Substitutions in a minibinder against signal peptidase I

The target is signal peptidase I from Vagococcus allomyrinae.

Target sequence: MGGTTLFYSVKQVSGYGMMPSLRNKDVLVVQRRSELNRFDMVLLNNGLEEGFRRIIGLPGEKIRYQDDTLLIDEQPVDEKFIVDKINEYQAKGKNFTANVTLGEIVTEAKIPDGHYLVLGDNRPYTTDSRDYGLIKKSEIAGKVVLRLFPLEAAERF

Starting binder: QNEEEEEEEEEEREFLEAIKKRLIKAIKKYKNDPEMRERLIELFELLEEAGFPELAREVREIFKSQ

All structures and effects described here come from computation, and none from experiment.

Problem: How does a binder carrying L43F/L47H/E54I compare with the starting design?

Solution: It scores below the start, which remains the incumbent. Originally, Leu43 and Leu47 in the binder's second helix meet target Leu148, with Leu43 also reaching target Leu151, while Glu54 touches target Met1. The mutant cannot be placed reliably. Bulkier or more polar rings may suit this leucine patch poorly, but no substitution is tested alone.

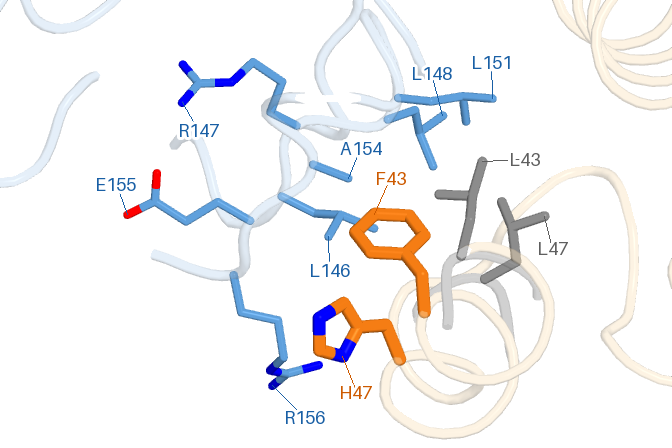
L43F/L47H overlaid on the earlier pose near target Leu148 and Leu151, with old side chains gray, new ones orange and target residues blue. Each close-up shows one of several predicted models, with close polar atoms joined by dashes; the discussion ignores those that don't recur across predictions.

Problem: What does R22L/A50V do to the starting design?

Solution: It is predicted to boost binding and becomes the incumbent. In the first helix, Leu22 keeps the arginine's contact with target Phe149, plausibly a better match for that nonpolar ring. Val50 rests against target Arg156, where alanine only grazed the target. The binder also shifts, trading Glu12's salt bridge for ones from Glu8 to target Arg33 and Glu11 to target Arg32, so the credit cannot be divided.

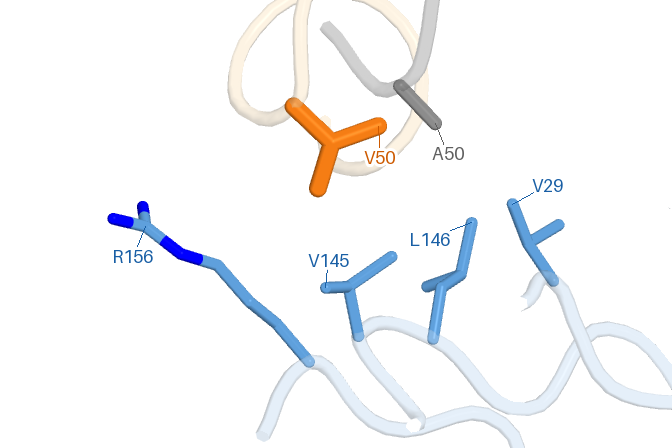
A50V beside target Val29, Val145, Leu146 and Arg156.

Problem: How does the incumbent respond to L43Y/E49N in its second helix?

Solution: The mutant is predicted to bind far worse. Leu43 lay against target Leu148 and Glu49 paired with target Arg156, but now no dependable binding mode emerges. Tyrosine may crowd the leucine patch, and neutral asparagine cannot form a salt bridge.

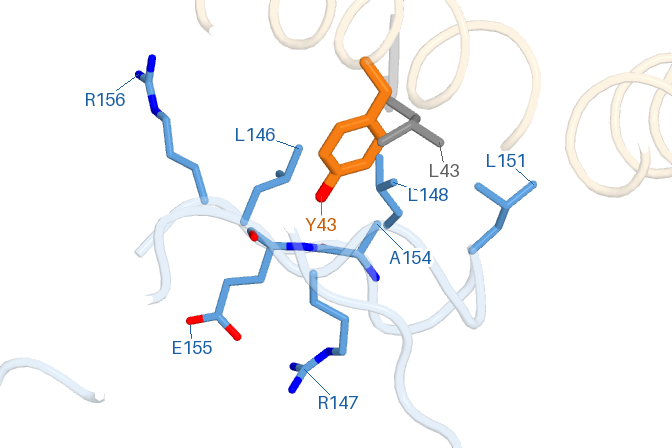
L43Y near target Leu146, Leu148 and Leu151.

Problem: What follows from E4G/E11N in the first helix?

Solution: This mutant scores below the incumbent. Position 4 has no lasting contact either way, while Asn11 gives up the salt bridge to target Arg32 and finds no replacement. That loss may matter, as may glycine's tendency to loosen a helix.

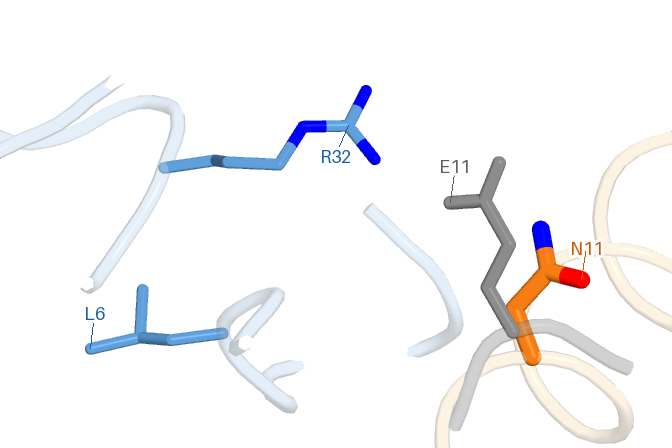
E11N near target Leu6 and Arg32.

Problem: How does I19L/L23F fare?

Solution: The pair is computed to be unfavorable. Phe23 engages target Leu148 and Phe149, whereas Leu23 only brushed Phe149. However, Leu19 keeps target Val10 while losing isoleucine's contact with Leu148, and the binder's Glu8 salt bridge disappears. The ring may be displacing contacts rather than adding to them.

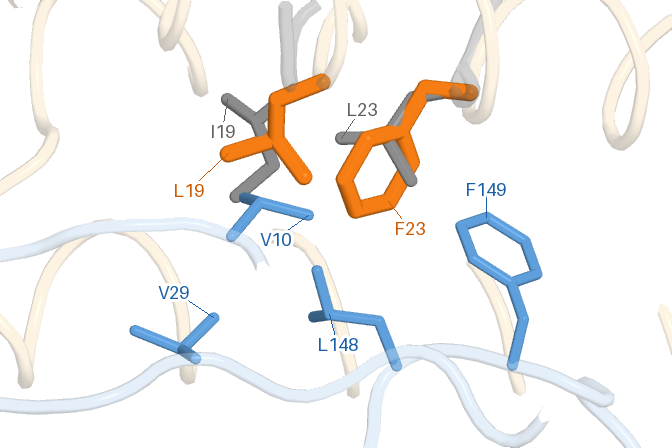
I19L/L23F beside target Val10, Leu148 and Phe149.

Problem: What is the effect of E8Q/F15V?

Solution: The mutant scores about level with the incumbent and is not kept. Gln8 loses the salt bridge to target Arg33. Val15 retains target Tyr8 and Ser9 but not Val10 or Val29, and binder Leu46 gains target Arg156. Neither the charge nor the ring appears essential here.

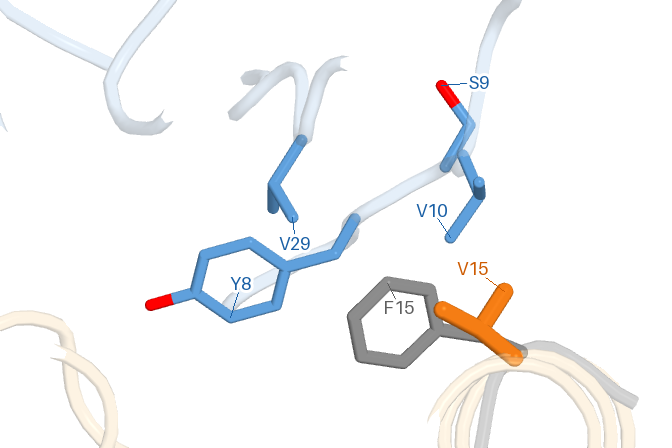
F15V beside target Tyr8, Ser9, Val10 and Val29.

Problem: What happens with I19L/R39E?

Solution: The mutant is far less likely to bind, by the model. Ile19 met target Val10 and Leu148, while Arg39 lay along target Leu151 and Glu152, hydrogen bonding to the latter's backbone. No trustworthy pose remains. Glu39 could repel target Glu152, although I19L may also contribute.

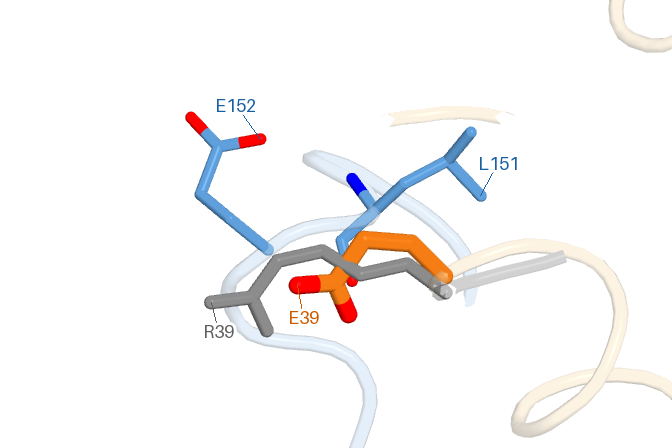
R39E near target Leu151 and Glu152.

Problem: How does E8Q/E12V/L23F compare with the incumbent?

Solution: It is predicted to bind worse. Gln8 drops the salt bridge to target Arg33, Val12 touches target Thr5 without glutamate's hydrogen bond, and Phe23 reaches target Leu148 and Phe149. The binder moves, and its Leu46 and Val50 lose contacts along target Ala154 to Arg156, which may outweigh any gain.

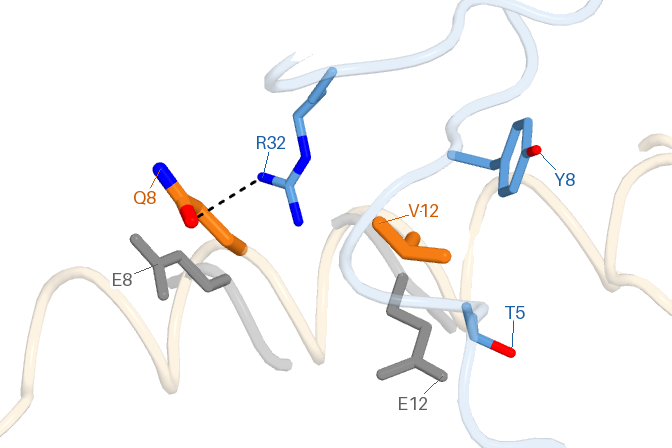
E8Q/E12V near target Thr5, Tyr8 and Arg32, with the old binder overlaid on the new pose.

Problem: What does E8A/E12D/L40P do?

Solution: It is predicted to diminish binding sharply. Glu8 paired with target Arg33, Glu12 bonded to target Thr5, and Leu40 covered target Leu151, but the model cannot settle on a pose for the mutant. Proline inside the second helix is a likely culprit, since it breaks backbone hydrogen bonding.

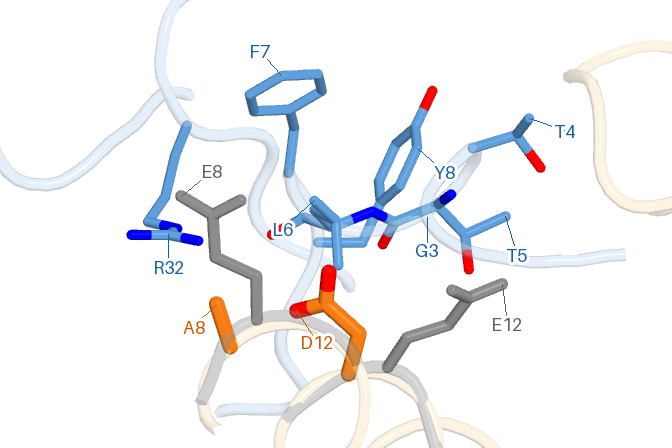
E8A/E12D overlaid on the earlier pose near target Thr5, Phe7 and Arg32.

Problem: What does L23F do by itself?

Solution: It scores below the incumbent. The ring meets target Leu148 instead of skimming Phe149, and binder Leu46 swaps target Ala154 for Arg156. These contacts do not clearly explain the drop, but every mutant with Phe23 has lost ground, suggesting that the ring fits less well than leucine.

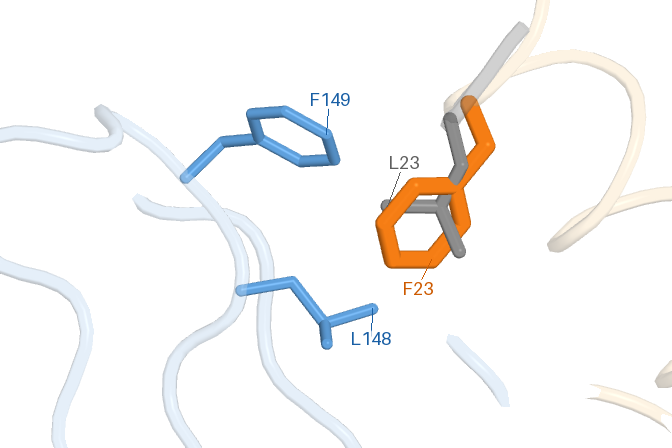
L23F beside target Leu148 and Phe149.

Problem: How does E8A/E11N/F15V fare in the first helix?

Solution: It is predicted to bind better and is carried forward. The salt bridges to target Arg33 and Arg32 go. Instead, Ala8 touches target Thr5, while Asn11 lies against target Phe7 and Tyr8 and hydrogen bonds to the Tyr8 backbone. Val15 keeps Tyr8, and binder Glu7 gains target Phe7. Smaller side chains may let the helix nestle against this strand. Each substitution appeared earlier without a gain, so the combination seems to matter.

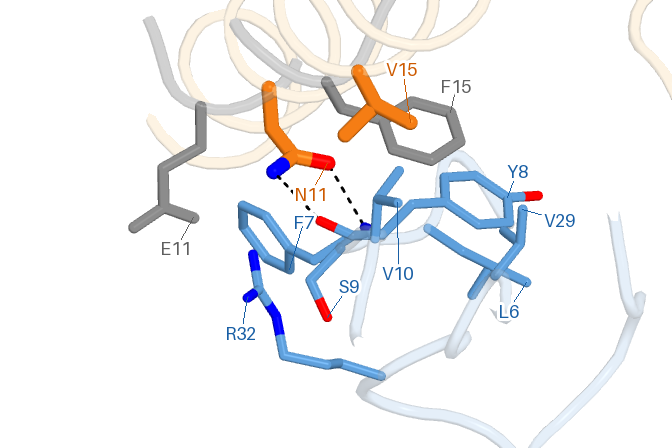
E11N/F15V beside target Phe7, Tyr8, Val10 and Arg32.

Problem: What is the effect of R39N on this new incumbent?

Solution: It is computed to be unfavorable. Asn39 still touches target Leu151 and Glu152 but loses the backbone hydrogen bond, and binder Glu7 leaves target Phe7. Arginine's reach and positive charge probably suit the acidic Glu152 better.

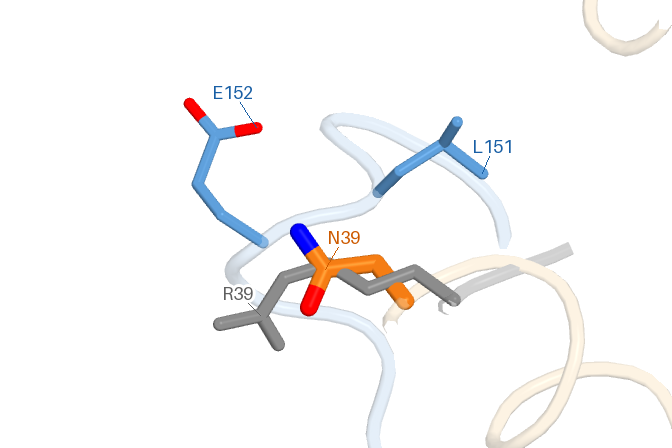
R39N beside target Leu151 and Glu152.

Problem: What does E12V do alone?

Solution: The mutant scores above the incumbent and replaces it. Glu12 no longer had a stable partner, whereas Val12 sits against target Tyr8, and binder Glu4 gains target Thr5. A small nonpolar group plausibly suits the aromatic ring. Its earlier appearance in a lower-scoring mutant involved Phe23 and a different first helix.

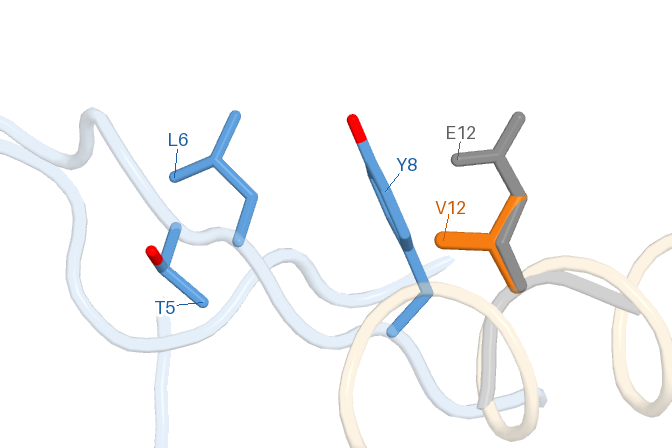
E12V beside target Thr5, Leu6 and Tyr8.

Problem: How does R39W/L43E fare in the second helix?

Solution: Predicted binding is far worse. Arg39 contacted target Leu151 and Glu152, and Leu43 contacted target Leu148, but the mutant has no convincing pose. Burying glutamate against leucine would be costly, and tryptophan removes the positive charge beside Glu152. Either could be responsible.

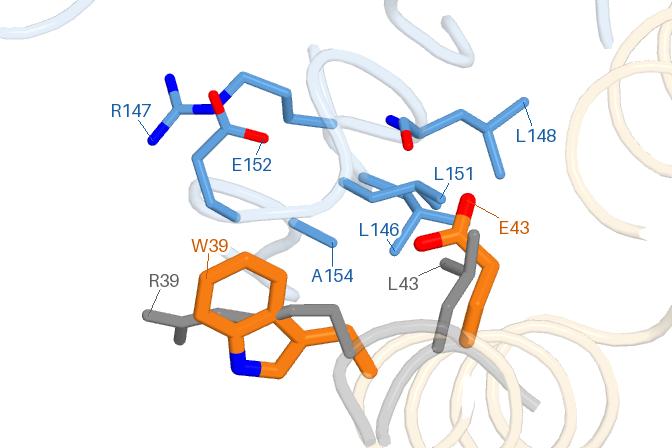
R39W/L43E near target Leu148, Leu151 and Glu152.

Problem: What follows from A18E/V59L?

Solution: This mutant is more likely to bind, by the model, and becomes the incumbent. Glu18 reaches target Val10, which alanine did not, presumably through its methylene groups. Binder Leu23 also regains target Phe149. Position 59, in the third helix, makes no steady contact before or after, though an indirect contribution is possible.

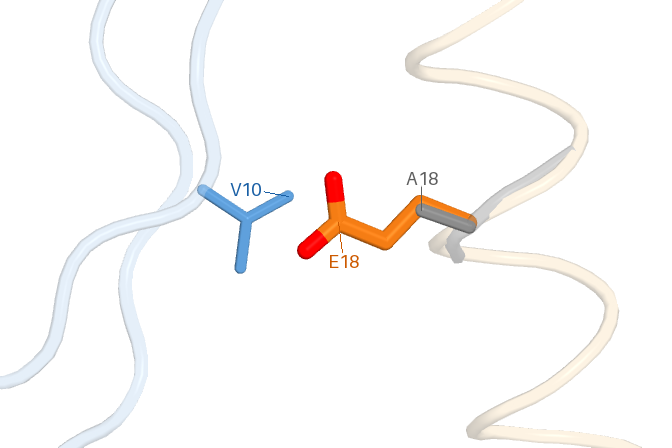
A18E beside target Val10.

Problem: What does A26P/R39K do?

Solution: Predicted binding is essentially unchanged, and the incumbent stays. Pro26 touches target Phe149 as alanine did. Lys39 keeps target Glu152 but loses Leu151, and binder Leu43 slips off target Leu148. The tolerance of lysine fits a preference for a long, positive side chain at 39.

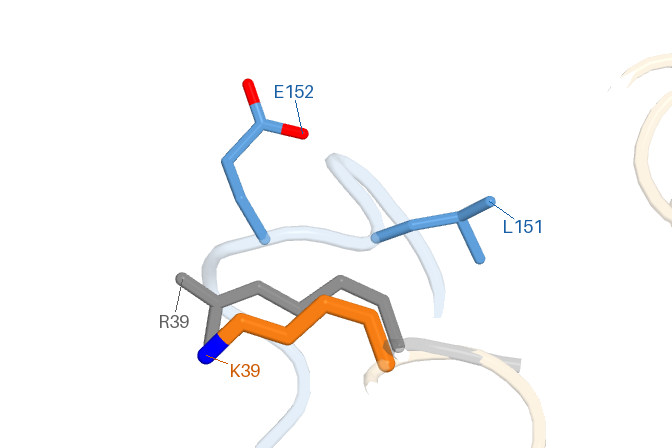
R39K beside target Leu151 and Glu152.

Problem: How does L22R/F52L compare with the incumbent?

Solution: It scores far below. Arg22 still meets target Phe149, and Leu52, in a binder loop, still meets target Tyr8. Yet the first helix loses the Glu4 salt bridge to target Arg33, the Glu7 contact with target Phe7, and the Asn11 hydrogen bond. Restoring the charge, removing the ring, or both may unseat that helix.

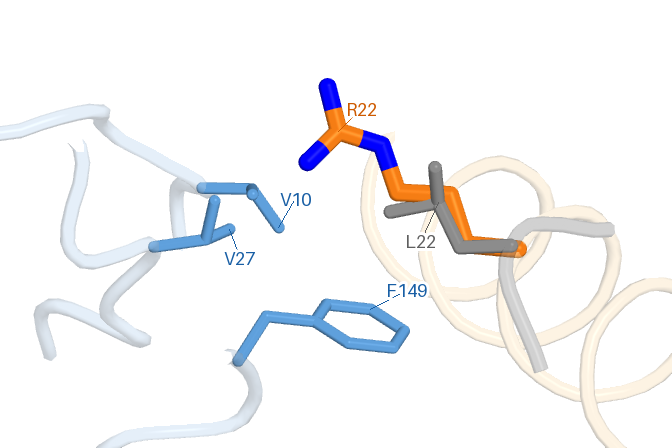
L22R beside target Val10, Val27 and Phe149.

Problem: What happens with E7P/L40A/F52W?

Solution: The set is computed to be strongly unfavorable. Trp52 keeps target Tyr8 and adds Val29, but Pro7 leaves target Phe7, and both Ala40 and binder Met36 lose target Leu151. Weakening both helices' contacts could explain the result, so tryptophan itself cannot be judged.

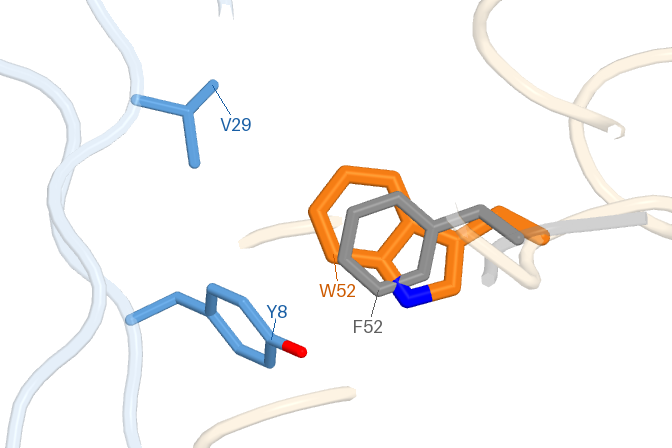
F52W beside target Tyr8 and Val29.

Problem: What does F52V do alone?

Solution: It is predicted to diminish binding greatly. Phe52 rests on target Tyr8, while Val52 makes no lasting contact, probably because it is too short. With no other substitution present, this shows how much the modelled complex depends on position 52.

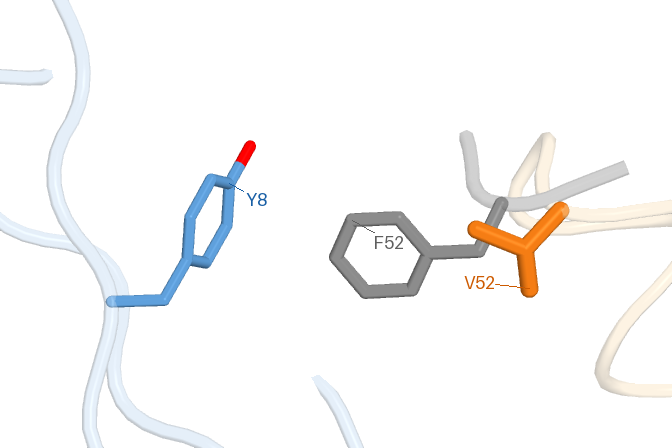
F52V near target Tyr8.

The best design overall carries E8A/E11N/E12V/F15V/A18E/R22L/A50V/V59L. It scores far above the start, and its interface is predicted with confidence.

Final binder: QNEEEEEAEENVREVLEEIKKLLIKAIKKYKNDPEMRERLIELFELLEEVGFPELARELREIFKSQ

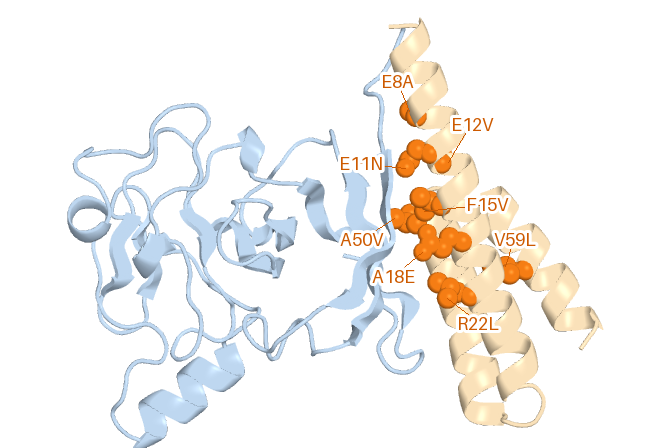
The final complex, with the target pale blue, the binder pale orange, and side chains that differ from the start as orange spheres.

The predictions favor a largely nonpolar binder face covering two stretches of this target. Along target Thr5 to Val10, they favor compact Ala8, Val12 and Val15, with Asn11 bonding to the target Tyr8 backbone, Phe52 against that tyrosine, and Glu18 and Ile19 reaching target Val10. Salt bridges from binder positions 8 and 11 appear dispensable in this arrangement.

Along target Val145 to Glu155, they favor binder Leu22 and Leu23 on Phe149, Leu43 on Leu148, Leu40 on Leu151, Leu46 on Leu146 and Val50 on Val145. Binder position 39 does best with arginine, or perhaps lysine, beside target Glu152.

The clearest things to avoid, each tested alone, are phenylalanine at 23, asparagine at 39 and valine at 52. Evidence from combined substitutions also argues against rings or acid at 43, acid at 39, and proline or alanine at 40.